The target was the KH-like domain of GTPase Der from Prochlorococcus marinus subsp. pastoris: RRVTTSVVNEVLKEALGWKSPPTKRSGKQGRLYYGTQVKNQPPTFTLFVNDPKLFGITYRRYIEKQIRLNLGFEGSPIILLWRGKQ

The starting antibody Fv, numbered sequentially along each chain, was: VH: QVQLVQSGAEVKKPGASVKVSCKASGYTFSIFRVNWMRQAPGQGLEWMGWIYTLYGTPKYADKFQGRVTFTLDTSISTAYMELSRLRSDDTAVYYCARIIPGGMVLSYWGQGTLVTVSS VL: DVVMTQSPLSLPVTLGQPASISCRSSQSLLHSDGDTYLHWYLQKPGQSPQLLIYKVSNRASGVPDRFSGSGSGTDFTLKISRVEAEDVGVYYCMQGREYTLTFGQGTKLEIK

Predicted starting complex, target first:
């Protein structure tokens, strides 16, 4: 199953509004710019961020939950690829 | 503004069916689940299930499996709940609500639809 | 399903006095994302339910600070520091940790 980039980003926008990424002691906060589905089997989403190291396991699980619940992938393996600036 | 407007009150006889509508506005209908609850007179809230508006796929609470059907008309941003083989103990106010996914919380509720089943 | 049990089910209270409502879940509402999915709703007479407290202790917009929530795991409490006439109604806890949603039985708060 493929989900459009606009739908993915509407879910991500609401999820970010509800729970912001944590801020490191340096003051640097994670920023998630947008995401898109890149594969269908398994469903794979690339999430474009400022720095993947700013997104700890708890926040990644939160985003994974939001994708599963709101895009209908409950009980399915999904893959999230966290990509930074090049 | 997010708004859910439900159809008007209904009076039904035992054995009949009822179909309640829930028209959504103020958000992208196709990406958020619609939940259905009911509340019998003097009793508590009871979750009946939800429908994934993206796929039209329902999930029913076990108690209602086999008697309730959730459907959509996405062209008019409307969700429907149909309950069949009505009994007098199905008399209740029926609510639709949209979940806020980040908190798994029902913040946007319809005004409720009274369905009366006279025995 | 997760069972939610409230007590008391009826709570007569004198204006200006504190009130406390307990909610217990049959399993932990803590999720691996670090959040605890326990919410409180108030249904005033003749109205739809409205969100009061989300994720244990966070007041929804417009909710007075005399309302507070606490608890963890399976045991949760809603407190009203000074009951006012507008607080009359039925209070529900609800869990949202699982794919199904379940409500407590409700606690009817009345002014004596």

All structures and outcomes below were predicted computationally, and none was tested by experiment.

The first variant combined heavy Val105Glu with light Gly34Ser and Tyr37Glu. The valine had rested on target Trp18, the glycine grazed target Thr58, and the tyrosine lay against target Lys65. It ranked worse than the starting design. No reliable complex was modelled, though a charge may suit target Trp18 less than a nonpolar group does.

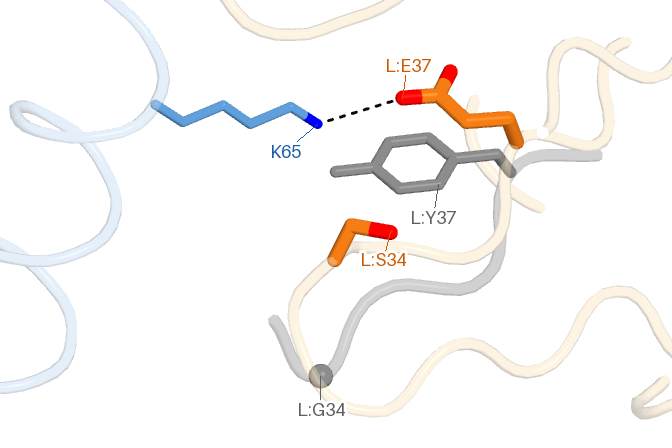
Light Tyr37Glu and Gly34Ser with target Lys65, old binder overlaid on the new pose (old side chains gray, new orange, target blue). Only one of the repeated predictions is pictured each time, with dashes for its possible hydrogen bonds; the text goes by what most predictions agree on, which may be fewer bonds.

Heavy Pro101Gly and light His31Gln replaced a proline touching target Glu14 and Asn70 and a histidine touching target Lys65. Predicted binding was essentially unchanged. The glycine only skimmed the target, while the glutamine hydrogen-bonded to Lys65, perhaps compensating.

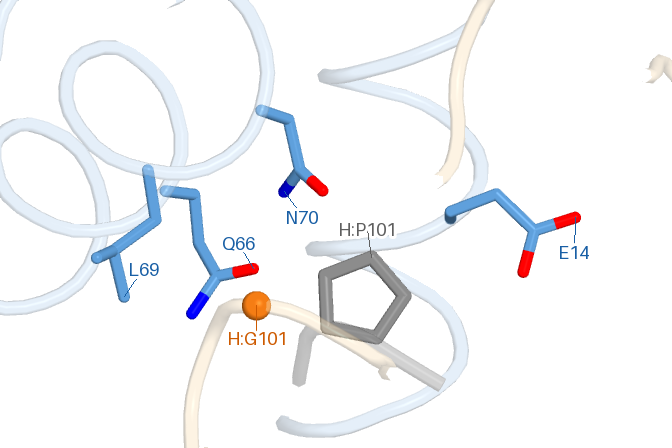
Heavy Pro101Gly with target Glu14, Gln66, Leu69 and Asn70.

Heavy Thr28Ile, Tyr52Leu and Pro101Thr came with light Tyr37Phe. On the target, the old residues had respectively grazed Glu10, engaged Gly72 and Glu74, touched Glu14 and Asn70, and rested on Lys65. This variant ranked about the same. Heavy Ile28 met target Glu10 and heavy Thr101 hydrogen-bonded to target Glu14, possibly balancing the bond lost between heavy Tyr52 and target Glu74.

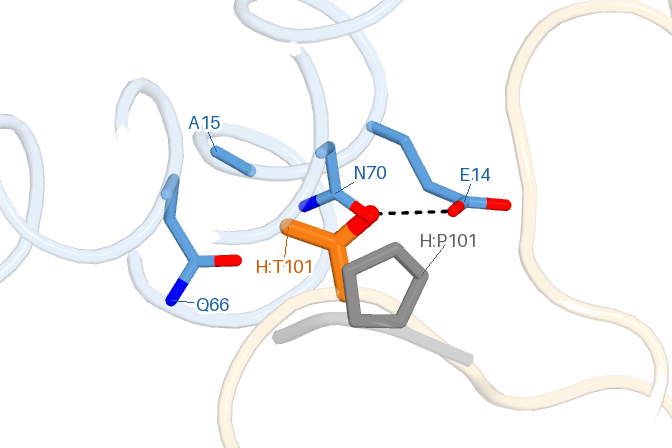
Heavy Pro101Thr with target Glu14, Ala15, Gln66 and Asn70.

Heavy Phe32Asn and Gly102Leu were joined by light Asp35Trp and Tyr99Lys. Their former target partners were, in order, Glu14, Trp18 and Gln66 together (backbone hydrogen bonds), Lys19 (a salt bridge), and Glu74. Predicted affinity fell slightly. The resulting pose was too uncertain to reveal why.

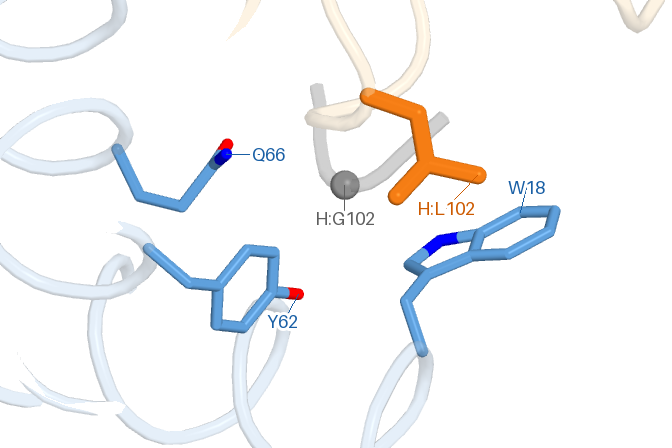
Heavy Gly102Leu with target Trp18, Tyr62 and Gln66.

In heavy CDR3, Gly102Ala and Val105Leu altered the glycine bonded to target Trp18 and Gln66 and the valine beside that tryptophan. The pair ranked slightly better and was kept. The leucine still touched target Trp18, whereas the alanine only brushed target Gln66. The benefit may have been indirect, since heavy Tyr52 gained a hydrogen bond to the backbone of target Leu69.

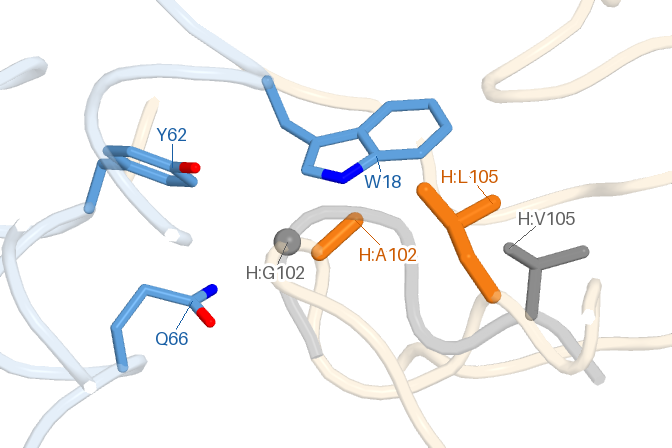
Heavy Gly102Ala and Val105Leu with target Trp18, Tyr62 and Gln66.

Heavy Ile100Val, Pro101Thr and Gly103Pro followed in the same loop. The isoleucine had touched target Trp18, the proline target Glu14 and Gln66, and the glycine, faintly, Gln66. Predicted binding improved, and all three were carried forward. Heavy Val100 and Pro103 both lay against target Trp18, which heavy Leu105 had left. Heavy Thr101 touched target Leu69 and hydrogen-bonded to target Asn70. A hydroxyl plausibly suits that amide better than a proline ring does, although no replacement was isolated.

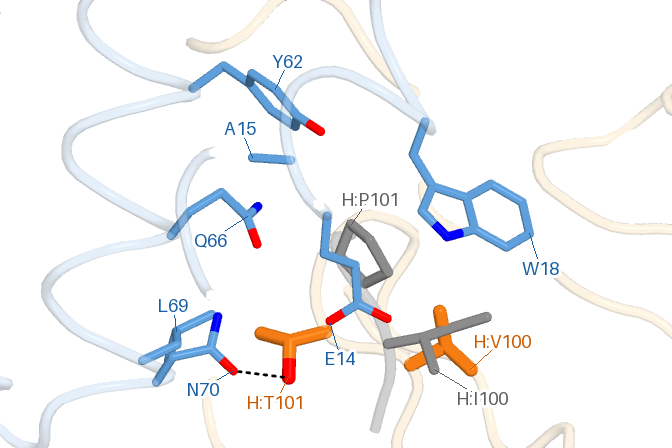
Heavy Pro101Thr and Ile100Val with target Glu14, Trp18, Gln66, Leu69 and Asn70.

The next variant carried heavy Thr28Ile, Ile31Val and Pro58Thr with light Tyr99Leu. The threonine had grazed target Glu10, the isoleucine covered target Val7 and Glu10, the proline had no stable contact, and the tyrosine touched target Leu69 and Glu74. Predicted affinity rose, making this the best design so far. Heavy Ile28 settled against target Ser6 and Glu10, with a backbone hydrogen bond to the latter, and heavy Val31 kept its predecessor's partners. The other new residues made no lasting contact, so a closer fit of heavy CDR1 along this helix is a possible explanation.

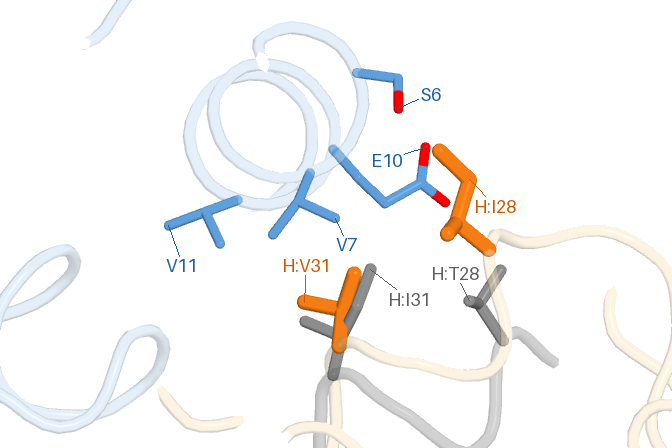
Heavy Ile31Val and Thr28Ile with target Ser6, Val7, Glu10 and Val11.

Heavy Ile28Ser, Arg98Trp, Thr101Asn and Ala102Gln were tried together. On the target, the isoleucine had touched Ser6 and Glu10, the arginine formed a salt bridge with Glu14, the threonine bonded to Gln66 and Asn70, and the alanine sat among Trp18, Tyr62 and Gln66. The variant was predicted to bind far worse. No dependable pose emerged, leaving the lost charge pair and crowding in the loop as conjectures.

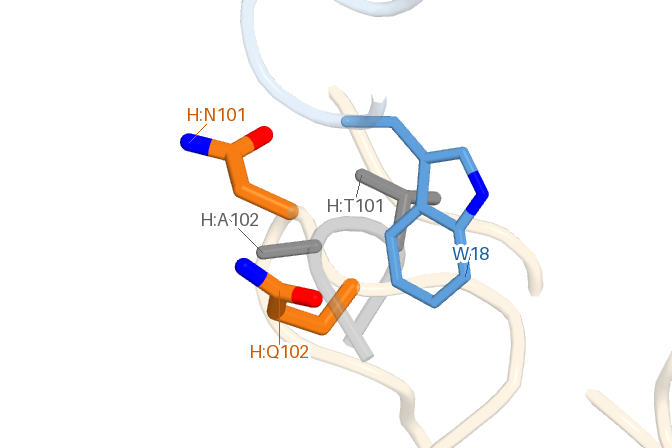
Heavy Thr101Asn and Ala102Gln with target Trp18, old binder overlaid on the new pose.

Heavy Ile28Thr and Thr101Pro restored starting residues, replacing the isoleucine on target Ser6 and Glu10 and the threonine bonded to target Gln66 and Asn70. Predicted affinity fell sharply. Heavy Thr28 touched target Glu10 without a hydrogen bond, and heavy Pro101 had a backbone bond to target Gln66 but none to Asn70. Either loss could have contributed.

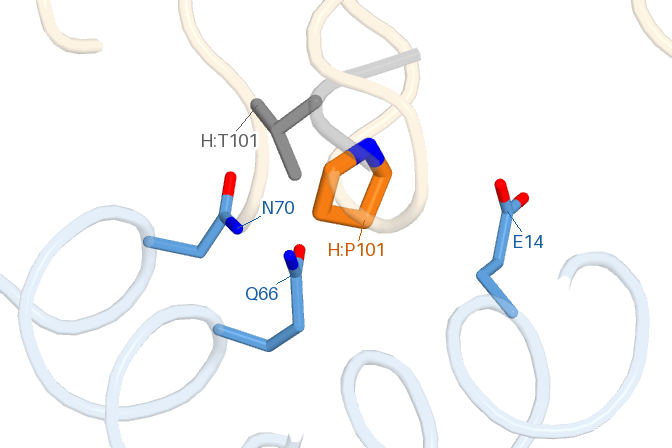
Heavy Thr101Pro with target Glu14, Gln66 and Asn70.

Heavy Ile28Arg, at that same contact with target Ser6 and Glu10, was paired with light His31Tyr, where the histidine now scarcely reached target Lys65. The combination was predicted to be harmful. The tyrosine leaned on Lys65, and the arginine hydrogen-bonded to target Ser6 but abandoned Glu10, which may have been the more useful partner.

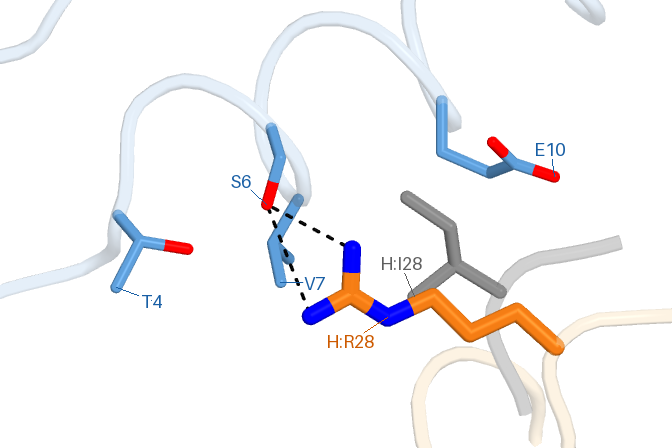
Heavy Ile28Arg with target Thr4, Ser6, Val7 and Glu10.

Heavy Val34Ile, Thr101Gly and Pro103Tyr accompanied light His31Asp. The valine had no persistent contact, the threonine bonded to target Gln66 and Asn70, the proline touched target Trp18, and the histidine grazed target Lys65. Together they were predicted to be harmless, with no gain. The glycine lost the threonine's hydrogen bonds, but the tyrosine reached target Trp18 and Tyr62 and the aspartate formed a salt bridge with target Lys65. Gains and losses may have cancelled.

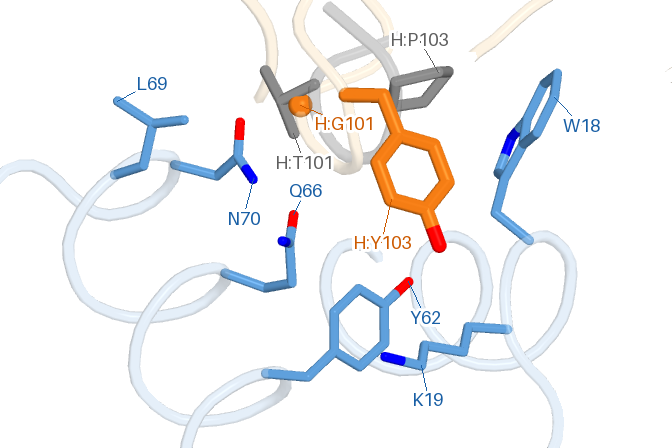
Heavy Thr101Gly and Pro103Tyr with target Trp18, Tyr62, Gln66 and Asn70.

Heavy Thr101Tyr alone replaced the hydrogen-bonding partner of target Gln66 and Asn70. It ranked far worse. The tyrosine lay against target Leu69 and Asn70 without either bond, and heavy CDR1 lost contacts with target Glu10 and Asn70. The ring was probably too bulky for this site and disturbed the neighbouring loop.

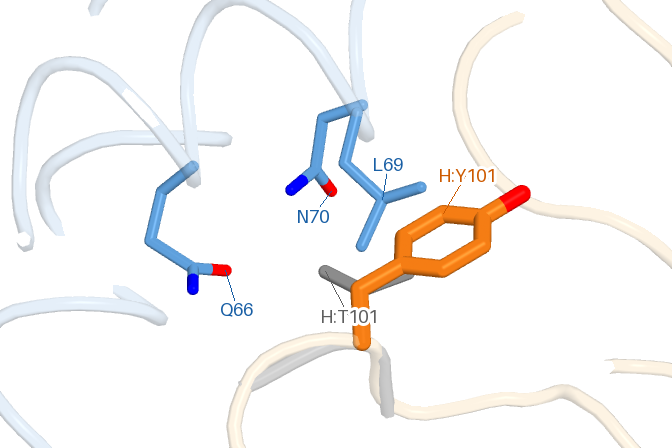
Heavy Thr101Tyr with target Gln66, Leu69 and Asn70.

Heavy Thr101Pro and Pro103Tyr changed that same threonine and the proline on target Trp18. Predicted binding was reduced. The tyrosine maintained the tryptophan contact, while heavy Pro101 touched target Asn70 without hydrogen bonding, suggesting that the missing hydroxyl went uncompensated here.

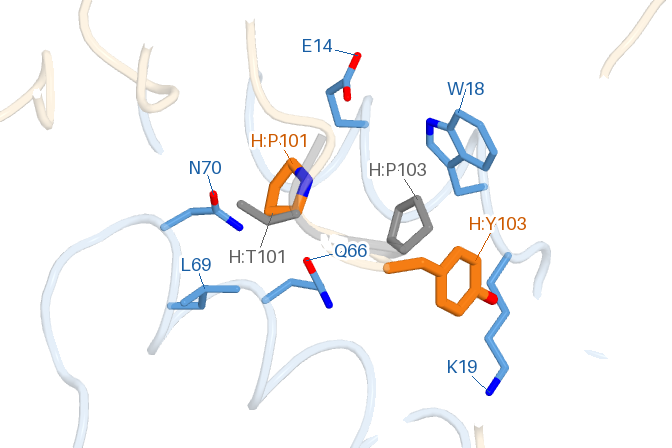
Heavy Thr101Pro and Pro103Tyr with target Trp18, Gln66 and Asn70.

Heavy Tyr52Leu was combined with light His31Asp. The tyrosine had hydrogen-bonded to the target backbone from Leu69 to Gly72, and the histidine had brushed target Lys65. This variant was predicted to bind better and became the best design so far. The leucine made only glancing contact, while the aspartate formed a salt bridge with target Lys65. Charge pairing is the likelier source of the gain, though neither replacement was tested alone.

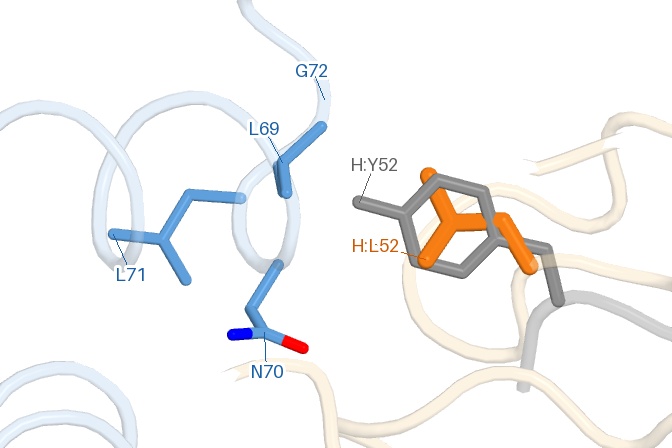
Heavy Tyr52Leu with target Leu69, Asn70, Leu71 and Gly72.

Heavy Leu52Asn, Thr101Ser, Ala102Ser and Ser107Tyr came next. On the target, the leucine had skimmed Asn70 and Gly72, the threonine bonded to Gln66 and Asn70, the alanine met Trp18, Tyr62 and Gln66, and the serine grazed Trp18. Predicted affinity held roughly steady, and the set was not kept. Heavy Ser101 preserved the threonine's bonds, suggesting that either small hydroxyl residue could serve. Contacts added between heavy Ser102 and target Tyr62, and between heavy Tyr107 and target Trp18, brought no net benefit.

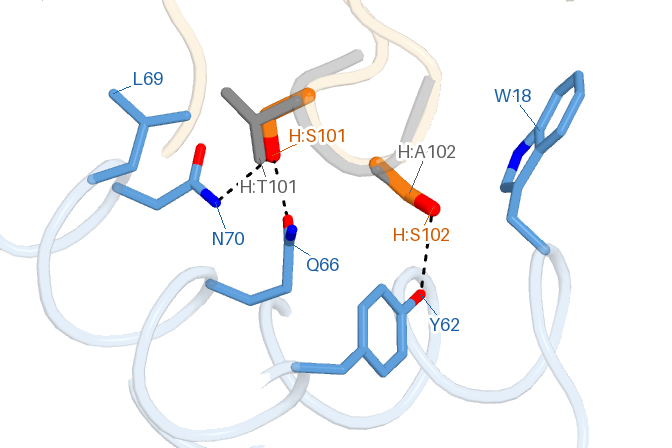
Heavy Thr101Ser and Ala102Ser with target Trp18, Tyr62, Gln66 and Asn70.

Light Tyr37Phe removed the hydroxyl from a ring that by now only grazed target Lys65. The replacement was predicted to be helpful and was retained. The phenylalanine's contact was similarly faint. Elsewhere, heavy Ile28 regained its hold on target Ser6 and Glu10, while light Asp33 lost a salt bridge to target Lys65. The local contacts did not explain the gain.

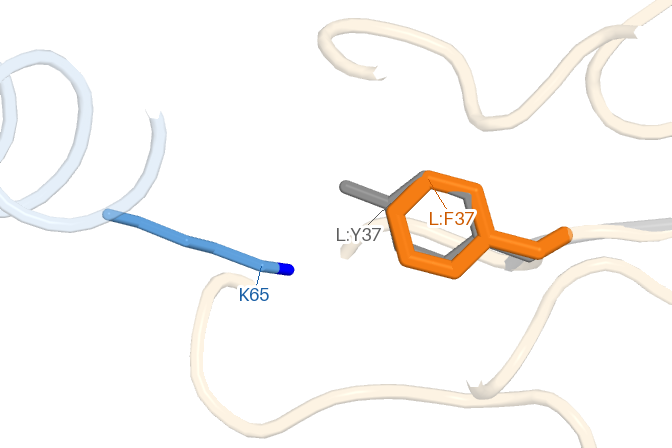
Light Tyr37Phe with target Lys65.

Heavy Pro103Tyr, on its own, exchanged the proline resting on target Trp18. Predicted binding was about unchanged, so the proline stayed. The tyrosine touched target Trp18 and Lys19, but light Asp31 lost its salt bridge to target Lys65, perhaps offsetting the added packing.

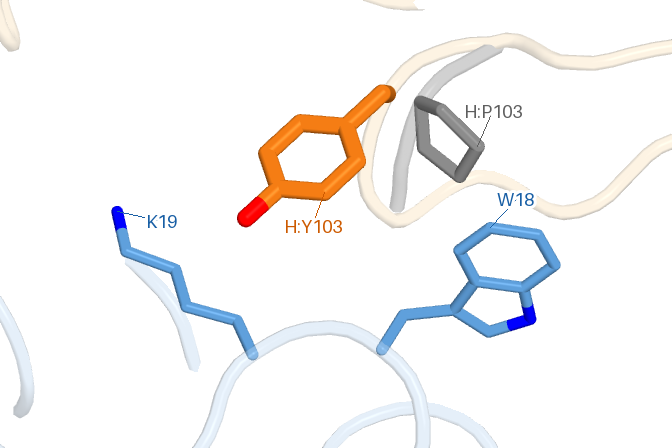
Heavy Pro103Tyr with target Trp18 and Lys19.

Heavy Ser107Pro and light Leu38Phe altered residues with no consistent target contact. The variant ranked about level with the best design so far and was not adopted. Neither new residue engaged the target, which probably explains the lack of effect.

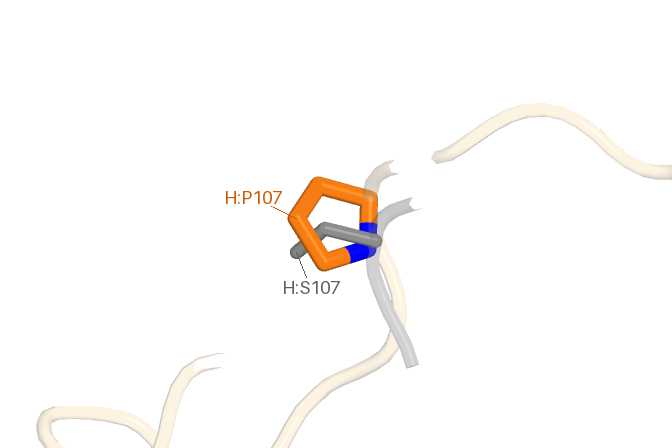
Heavy Ser107Pro, with no target residue near enough to draw.

The best design overall carried heavy Thr28Ile, Ile31Val, Tyr52Leu, Pro58Thr, Ile100Val, Pro101Thr, Gly102Ala, Gly103Pro and Val105Leu, with light His31Asp, Tyr37Phe and Tyr99Leu. It ranked far better than the start and had a confidently modelled interface. Its sequence was: VH: QVQLVQSGAEVKKPGASVKVSCKASGYIFSVFRVNWMRQAPGQGLEWMGWILTLYGTTKYADKFQGRVTFTLDTSISTAYMELSRLRSDDTAVYYCARIVTAPMLLSYWGQGTLVTVSS VL: DVVMTQSPLSLPVTLGQPASISCRSSQSLLDSDGDTFLHWYLQKPGQSPQLLIYKVSNRASGVPDRFSGSGSGTDFTLKISRVEAEDVGVYYCMQGRELTLTFGQGTKLEIK

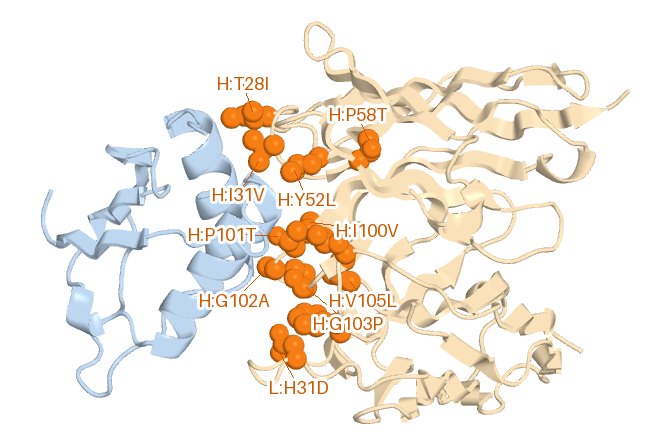
The final complex, with the target pale blue, the binder pale orange and side chains that differ from the start as orange spheres.

Overall, the predictions favored a compact heavy CDR3 set between target Trp18 and the helix bearing target Gln66, Leu69 and Asn70. Heavy position 101 was suited to a small hydroxyl side chain, threonine or apparently serine, bonding to both amides, although glycine was tolerated alongside other replacements. Around it, the modest nonpolar side chains of heavy Val100, Ala102 and Pro103 covered target Trp18. Heavy Ile28, Val31 and Phe32 supplied nonpolar packing along the target helix from Ser6 to Glu14, and phenylalanine was preferred to tyrosine at light position 37.

The favored design also matched the target's charges, with heavy Arg98 against Glu14, heavy Arg33 against Glu74, light Asp31 against Lys65 and light Asp35 against Lys19, though none of these positions was varied alone. The predictions argued most directly against a bulky ring at heavy position 101, and also against restoring proline there. Less certainly, because the evidence came from combined replacements, they disfavored polar substitutes for heavy Ile28, large residues at heavy position 102, loss of heavy Arg98, and glutamate at heavy position 105 or light position 37.